Designing a minibinder against a Paenibacillus DinB-like protein

The target is a DinB-like domain-containing protein from Paenibacillus, and the sequence here may cover just one domain of it. Its binding site combines a helical surface with two loop stretches, one rich in asparagine and the other carrying neighbouring aromatic side chains.

Target sequence: MSTKLVLLDQLAACHHDKSWFMPLDEMLRNVTASQALWLNDEGQSIWGLVNHLTFWNETWLERFIEGEVGLDNNINNDETFIVNPSQVSEEDWQKSIERIGATFIRWIQAVRDSDDAKLGMTIPSYFNAPWWNVISNVCIHNAYHIGQIMMLRKKVRGEMI

The starting binder has 63 residues: MPASSLFFVEMMPSEQQELMLERYLRRAIRDLAASSDPEERRQLRETIRQILRLLREVRARRS

In silico complex, binder last:
């Protein structure tokens, strides 16, 4: 019971629940595609970070739903940040916002629908990691990159002087 | 239980993935050499196989 509630609280805080930081849905609401593409000195953009978060949240959600993790999937983490330069319209950006939002809704539903036994089960094909620990690390990963998105947002909106 | 950072390894930059996997590989080999518990040895051998699979992919991408 308590493990599930902790994970649900953390997923909600990342997506839409106002807590001690601005949730992602509010943070992206007034960001234009042009602002989302803006690159800082380190080559990071809001859109690239959204793509990266979408990729990993969808990947781990599918793994959780299927109950399996394949280690021979040949995922290149560095490529998950790429924004396709032929798909950078304002409409493409709005679709990206909708996709990450839908992914968080699916996550919350999947955790809500799971029982505590599933959250305690280990993943033999992935270092015998318990599902609760993997999901908690997904939440930490979300919070880490949301912090980066907030800093970029402040720059593109002229709020950091 | 292995450190939680091994469960996070796929989400790290490629250079950090290789360094992390090499460190955990050395630790798992050392722990296997020191273990006399059959179940622990079986789990350590499986952990080593999984680390080697990811190392192969990471090294191939960097070559």
């Amino acid at each position: 019971m308590s493990t599930k509630l902790v994970l649900l609280d953390q997923l909600a805080a990342c997506h839409h629940d106002k807590s001690w930081f601005m949730p992602l849905d509010e943070m992206l609401r007034n960001v234009t595609a042009s602002q989302a593409l803006w690159l800082n000195d380190e080559g990071q953009s809001i859109w690239g970070l959204v793509n990266h978060l979408t990729f990993w949240n969808e990947t781990w959600l599918e793994r959780f739903i299927e109950g399996e993790v394949g280690l021979d999937n040949n995922i290149n983490n560095d490529e998950t940040f790429i924004v396709n330069p032929s798909q950078v319209s304002e409409e493409d950006w709005q679709k990206s916002i909708e996709r990450i939002g839908a992914t968080f809704i699916r996550w919350i539903q999947a955790v809500r629908d799971s029982d505590d036994a599933k959250l305690g089960m280990t993943i033999p094909s992935y270092f015998n990691a318990p599902w609760w620990n993997v999901i908690s690390n997904v939440c930490i990963h979300n919070a880490y990159h949301i912090g980066q998105i907030m800093m970029l947002r402040k720059k593109v909106r002229g709020e950091m002087i | 239980m292995p450190a939680s950072s091994l469960f996070f390894v796929e989400m790290m930059p490629s250079e950090q993935q290789e360094l992390m996997l090499e460190r955990y590989l050395r630790r798992a080999i050392r722990d296997l050499a020191a273990s006399s518990d059959p179940e622990e040895r079986r789990q350590l051998r499986e952990t080593i196989r999984q680390i080697l699979r990811l190392l192969r992919e990471v090294r191939a991408r960097r070559s």

All the structures and outcomes below are computed predictions, and none has been measured in the lab. Every swap is in the binder, and each candidate is built from the best design so far and compared with it.

After Ser4Gln, the binder is predicted to hold the target about as tightly as the starting design does. In the binder's first helix, either side chain only grazes target Asn133 and Asn137, so the extra length finds nothing new. Binder Met1 loses its contact with target Pro130 at no apparent cost. The starting design stays.

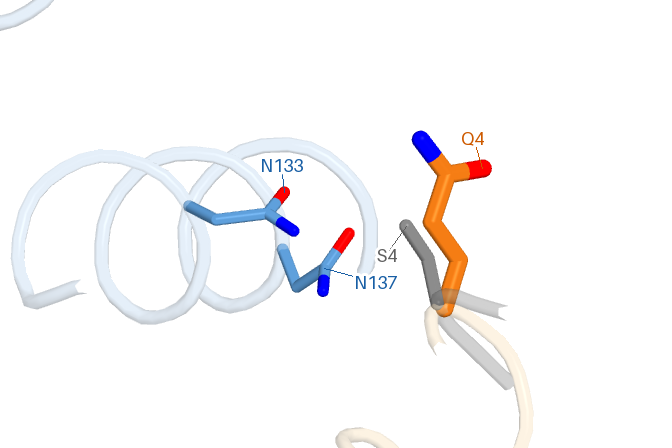
Ser4Gln beside target Asn133 and Asn137, with the old side chain in gray, the new one in orange and target residues in blue. These views use one predicted model apiece and draw its polar contacts as dashes; a bond that most other predictions lack is treated as absent in the text.

Gln43Phe and Arg61Met, both in the third helix, together have a neutral influence on predicted binding. Phe43 rests against target Asn128, which the glutamine only brushed. Met61 gives up arginine's hydrogen bond to the backbone of target Ile75 but lies along target Asn74, Ile75 and Asn76. Added packing may offset the lost bond. Neither swap is kept.

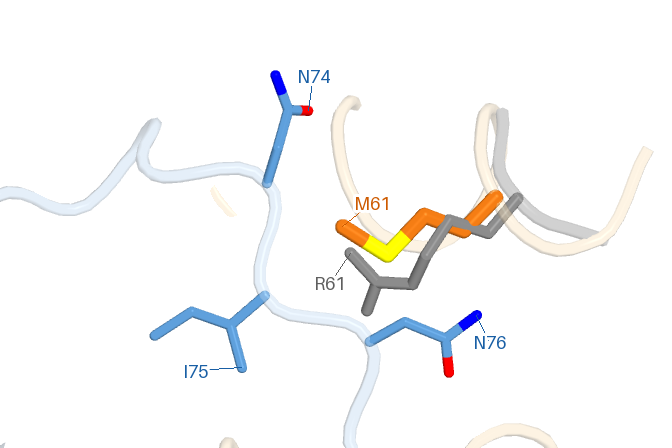
Arg61Met with target Asn74, Ile75 and Asn76.

Applied to the starting design, Leu54Phe and Glu57Gln favor binding in the model. In the third helix, Leu54 touched target Leu71 and Phe127, whereas Phe54 meets the target's aromatic pair, Tyr126 and Phe127. Glu57 sat close to the like charge of target Asp72, while neutral Gln57 rests against target Asn74. Aromatic packing and relief of repulsion could both help, though the pair cannot separate them. Binder Gln50 loses contact with target Leu71 along the way. Both swaps carry forward.

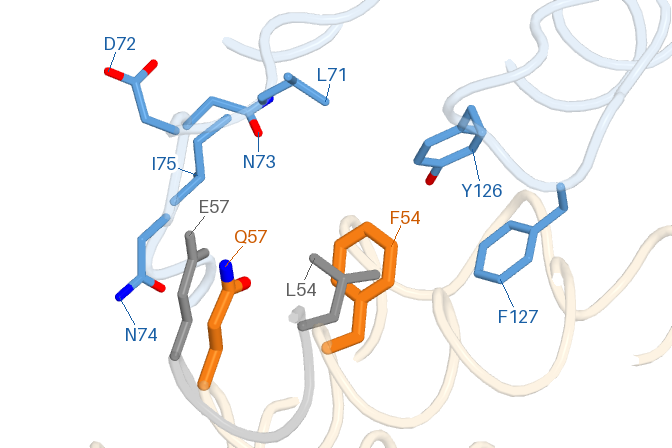
Leu54Phe and Glu57Gln with the target stretch from Leu71 to Ile75, plus Tyr126 and Phe127.

For Gln17Thr, the predicted verdict is strongly unfavorable. Gln17, in the second helix, only skims target Asn77, and threonine makes no steady contact. Elsewhere, binder Phe7 shifts from target Phe127, Ala129 and Asn133 toward Asn137 and Val138. The small local loss does not explain so large a drop. Threonine's branched side chain is less comfortable in helices and may change how the binder sits. Gln17 stays.

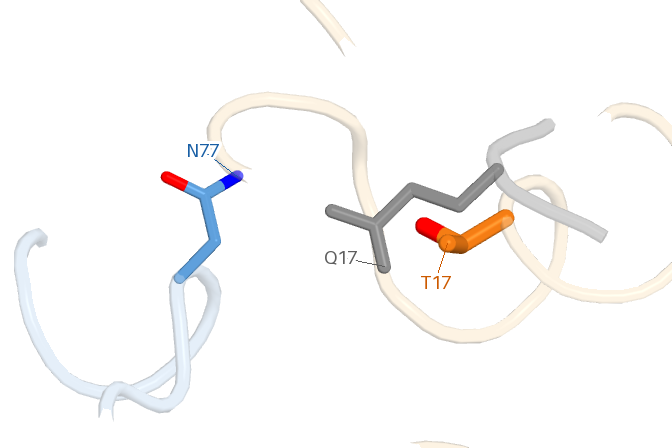
Gln17Thr near target Asn77.

With Gln50Asn, the binder is expected to hold on more loosely than the best design so far. From the third helix, Gln50 hydrogen bonds to the backbone of target Pro124 and Phe127. Asparagine keeps the Pro124 bond but loses the one to Phe127, along with contact with target Ser125. A poorer fit to this loop's backbone is the likely cost, and the swap is dropped.

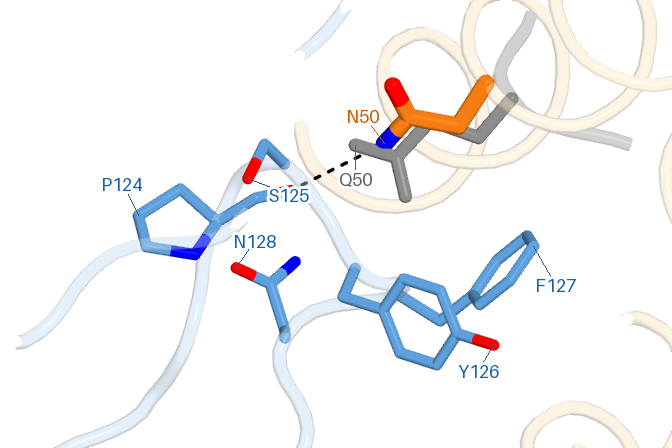
Gln50Asn against the target loop from Pro124 to Asn128.

Arg61Glu, near the end of the third helix, disfavors binding in the model. Arginine now hydrogen bonds to target Asn74 and the backbone of Ile75 while touching Asn76. Glutamate retains only the Asn76 contact, and binder Gln57 also loses target Asn74. A shorter side chain that cannot donate those bonds seems to let this loop go. Arg61 stays.

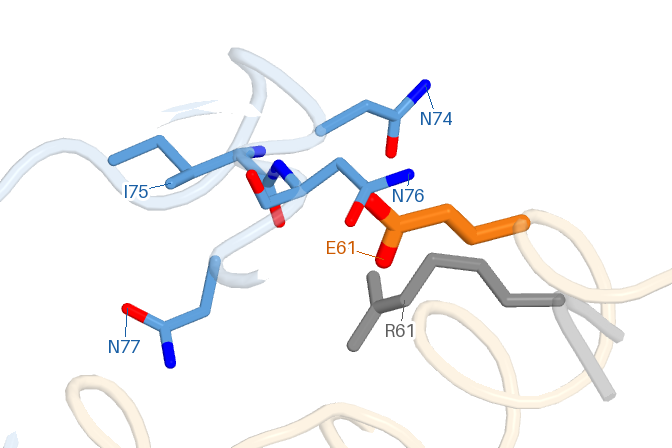
Arg61Glu with target Asn74, Ile75, Asn76 and Asn77.

Added to the best design so far, Phe8Glu and Glu46Asn weaken predicted binding. Phe8, in the first helix, lies against target Asn137 and Ile140, while glutamate hardly reaches Asn137. In the third helix, position 46 loses a faint contact with target Pro124. Replacing a nonpolar surface with a charge is a plausible cause, but neither swap is tested alone. Both are discarded.

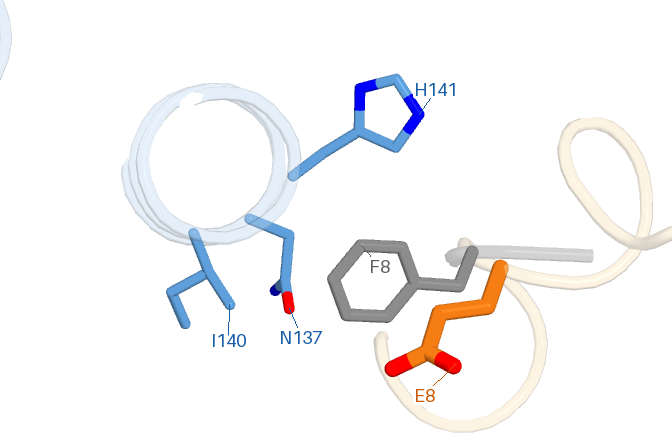
Phe8Glu with target Asn137, Ile140 and His141.

Looking at Leu6Val with Met11Ala, the computed verdict is strongly unfavorable. Both are in the first helix, and their own contacts hardly explain the drop. Val6 still touches target Phe127 and adds Tyr126, while Ala11 keeps target Trp56, His141 and its backbone hydrogen bond to Asn77. However, binder Phe7 loses its backbone bond to target Tyr126 and moves off Phe127 and Ala129. The smaller side chains may fill the site poorly and let the helix shift. Neither is kept.

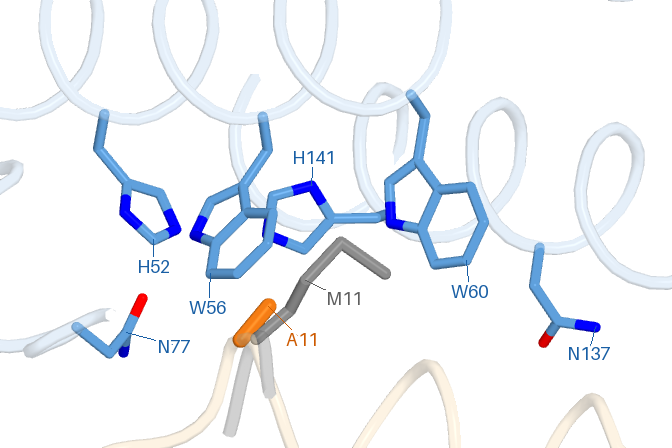
Met11Ala among target His52, Trp56, Trp60, Asn77, Asn137 and His141.

After Ser14Glu, the binder is predicted to grip the target more tightly than the best design so far does. At the start of the second helix, serine hydrogen bonds to target Asp78. Glutamate lies against target Asn76 and Asp78 and bonds to the backbone of Asn77, while its own backbone bonds to Asp78. An acid beside an acid might seem a poor match, but reaching a backbone amide apparently outweighs any repulsion. Glu14 carries forward.

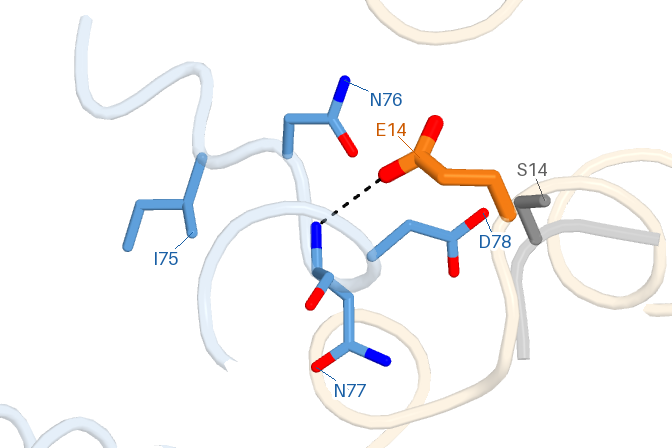
Ser14Glu with target Ile75, Asn76, Asn77 and Asp78.

Glu10Asp, in the first helix, strongly disfavors modelled binding. Aspartate keeps the salt bridge to target Arg63, the hydrogen bond to target Tyr126 and the contact with target Trp56, losing only its packing against Tyr126. That looks small for such a penalty, so the shorter chain may be holding the same partners in strained geometry. Glu10 stays.

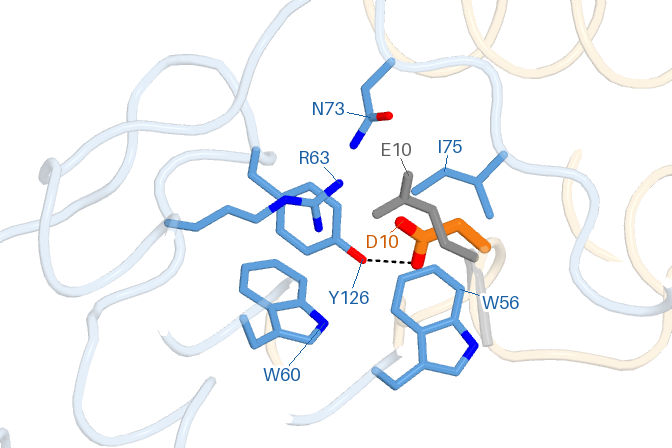
Glu10Asp among target Trp56, Trp60, Arg63, Asn73, Ile75 and Tyr126.

Applied together, Leu6Ala and Gln50Asn are predicted to disfavor binding. Ala6 has no steady contact where leucine met target Phe127. Asn50 again loses the bond to that residue's backbone, and this time its packing there too. New contacts from binder Glu46 to target Pro124 and from binder Arg53 to target Leu71 do not compensate. Since Gln50Asn already hurts alone, the alanine's share is unclear. Both are dropped.

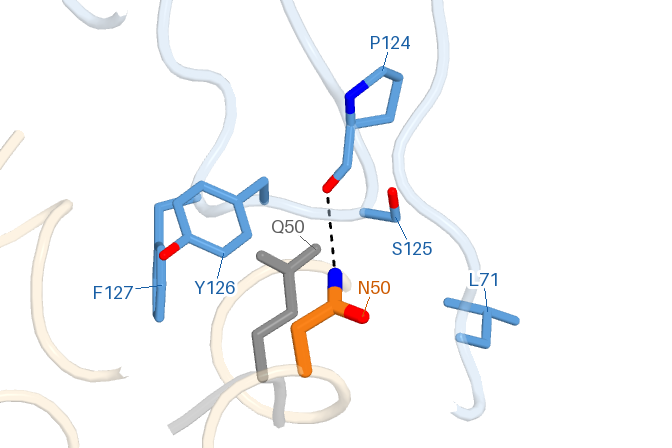
Gln50Asn with target Leu71, Pro124, Ser125, Tyr126 and Phe127.

For Glu14Thr with Arg61Thr, the predicted verdict is unfavorable. Thr14 hydrogen bonds to target Asn76 and Asp78 but misses the Asn77 backbone. Thr61 touches only target Asn76, giving up the bonds to Asn74 and Ile75, and binder Gln57 loses target Asn74 as well. Both swaps disturb the same stretch of the target, so either could contribute. Neither is adopted.

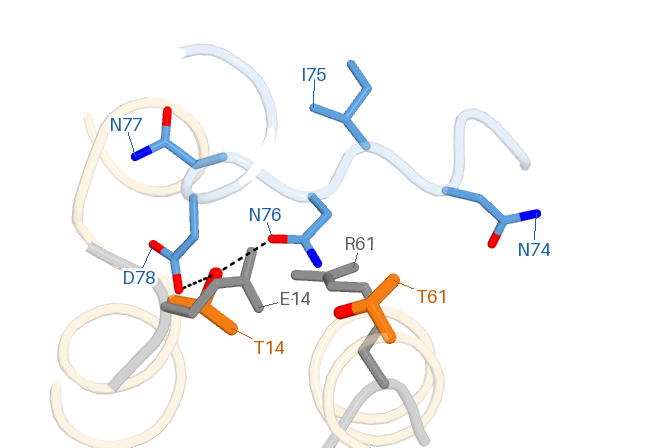
Glu14Thr and Arg61Thr along the target stretch from Asn74 to Asp78.

With Leu6Ile and Arg53Tyr, the binder is expected to hold on about as tightly as the best design so far. Isoleucine preserves leucine's contact with target Phe127. In the third helix, Arg53 only brushes target Leu71 and Ser125, and tyrosine only brushes target Asn73. Little appears to be gained or lost, and the design stays as it is.

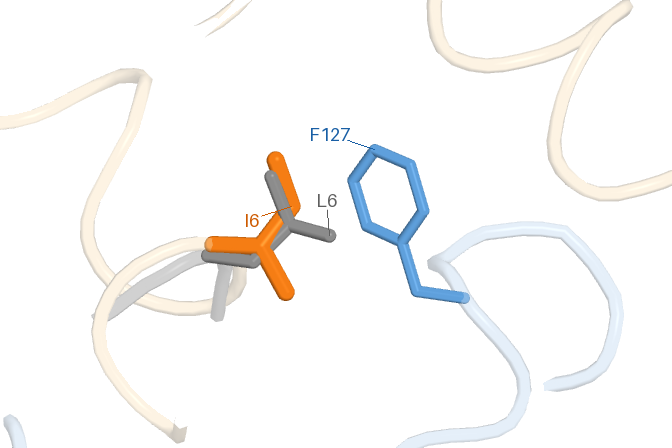
Leu6Ile beside target Phe127.

Arg61Val in the third helix strongly disfavors predicted binding. Valine keeps contact with target Asn76 but loses arginine's hold on Asn74 and Ile75, and binder Gln57 again parts from target Asn74. Glutamate and threonine show the same pattern, whereas methionine, in an earlier neutral pair, still spans the stretch. Reach therefore seems to matter here alongside hydrogen bonding. Arg61 stays.

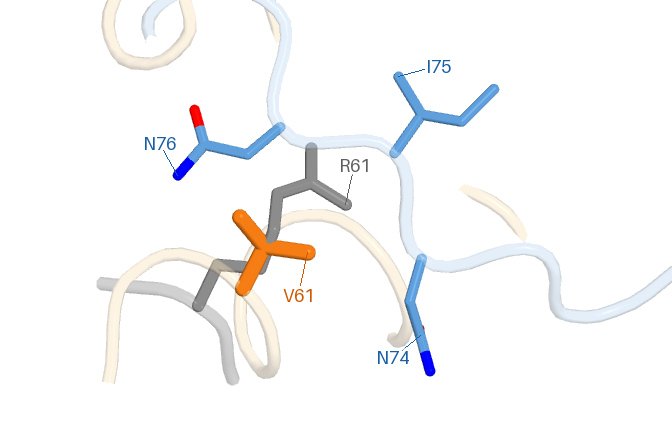
Arg61Val with target Asn74, Ile75 and Asn76.

Applied to the best design so far, Ile51Met is neutral for modelled binding. At this third-helix position, both side chains make only glancing contact with target Phe127, so exchanging one nonpolar group for another seems to offer the target nothing new. Ile51 is retained.

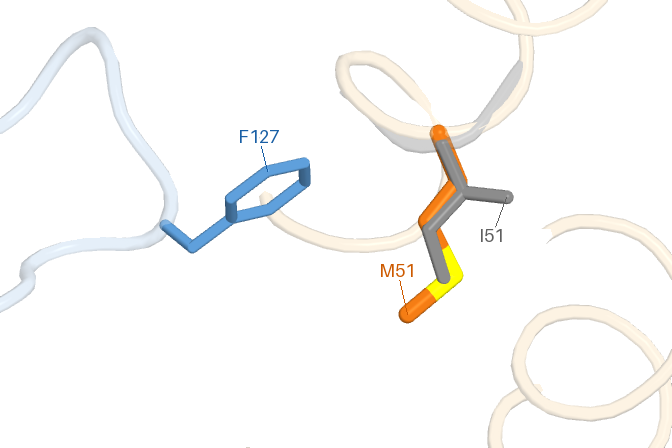
Ile51Met beside target Phe127.

Looking at Gln57Asn, the computed verdict is neutral. The shorter amide still rests against target Asn74, and binder Arg53 gains packing and a hydrogen bond to the backbone at target Leu71. Either uncharged amide appears acceptable near this loop. Gln57 stays.

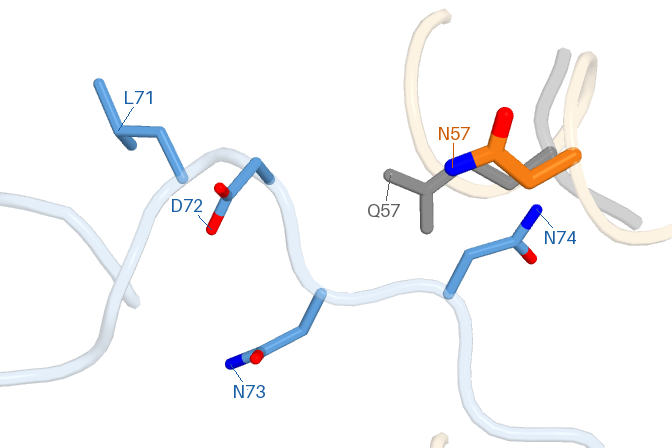
Gln57Asn with target Leu71, Asp72, Asn73 and Asn74.

After Pro13Trp, the binder is predicted to hold the target more loosely than the best design so far does. Pro13, in the loop between the first two helices, lightly touches target Asn77 and Asp78, while tryptophan reaches target Phe81. The new contact does not explain the decline. Proline's rigidity may help position the neighbouring binder residues Met12 and Glu14. The swap is dropped.

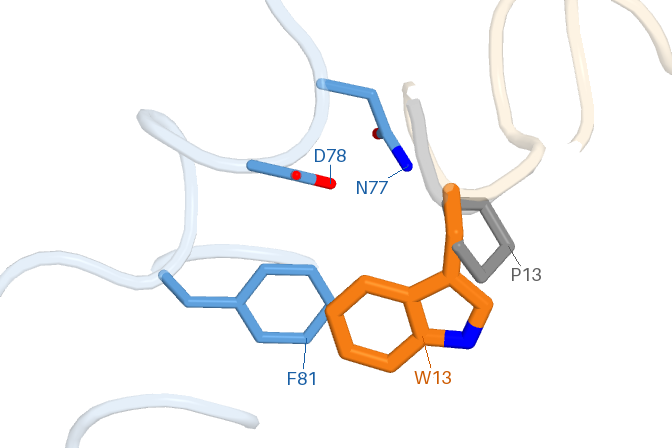
Pro13Trp with target Asn77, Asp78 and Phe81.

Phe8Val, within the first helix, has a neutral influence on predicted binding. Valine keeps phenylalanine's contact with target Asn137, which the earlier glutamate largely lost. This suggests that a modest nonpolar side chain is enough and the ring is optional. Phe8 remains.

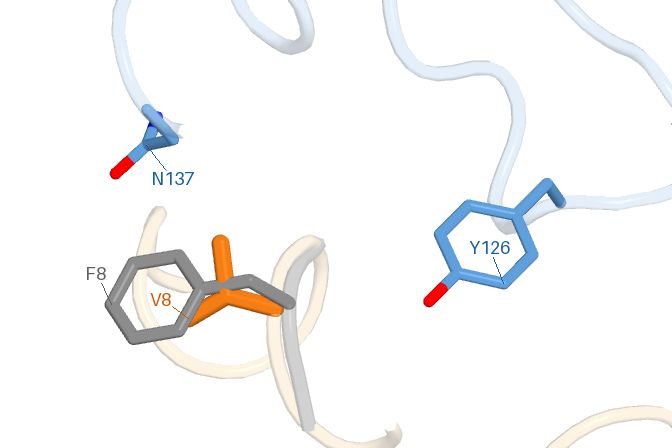
Phe8Val with target Tyr126 and Asn137.

Applied to the best design so far, Gln50Asp favors predicted binding. Aspartate still touches target Ser125 and Phe127, but its hydrogen bonds go to the backbone of Tyr126 and Phe127, where glutamine's went to Pro124 and Phe127. Binder Val9 gains contact with target Phe127, and binder Thr47 and the backbone of binder Gln43 bond to target Asn128, although binder Glu10 loses its packing against target Tyr126. Asparagine is about the same size and fares worse, so shortening cannot be the whole reason. A carboxylate, which accepts hydrogen bonds at both oxygens, probably suits this loop's backbone NH groups better. Asp50 is kept.

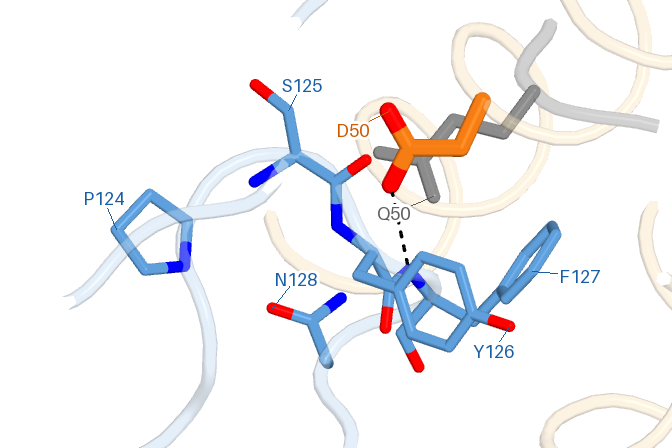
Gln50Asp against the target loop from Pro124 to Asn128.

That candidate is the best design overall, carrying Ser14Glu, Gln50Asp, Leu54Phe and Glu57Gln. It is predicted to bind far better than the starting design, and its interface is modelled with confidence.

Final sequence: MPASSLFFVEMMPEEQQELMLERYLRRAIRDLAASSDPEERRQLRETIRDILRFLRQVRARRS

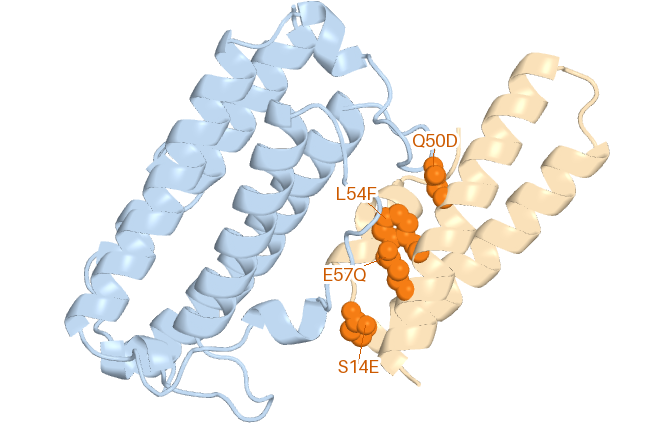
The whole final complex, with the target in pale blue, the binder in pale orange and the side chains that differ from the start as orange spheres.

The predictions favor a binder that surrounds target Tyr126 and Phe127 with nonpolar side chains and hydrogen bonds to the backbone nearby. Binder Leu6, Phe7, Val9, Ile51 and Phe54 supply the packing, and aspartate is the best side chain tried at position 50. Phe54 is favored together with an uncharged amide at position 57, where glutamate sat close to target Asp72. On the helical surface, the models prefer glutamate at binder position 10, paired with target Arg63, and the best design keeps Met11 against target Trp56 and His141. Along target Asn74 to Asp78, they favor long polar side chains, with glutamate at binder position 14 and arginine at 61.

Binder positions 4, 8 and 51 tolerate glutamine, valine and methionine respectively, without predicted gain. The predictions argue against aspartate at 10, asparagine at 50, short or acidic side chains at 61, and shrinking 6 and 11 together. They also favor keeping Pro13 and Gln17, where the replacements tried are costly even though the original residues scarcely meet the target.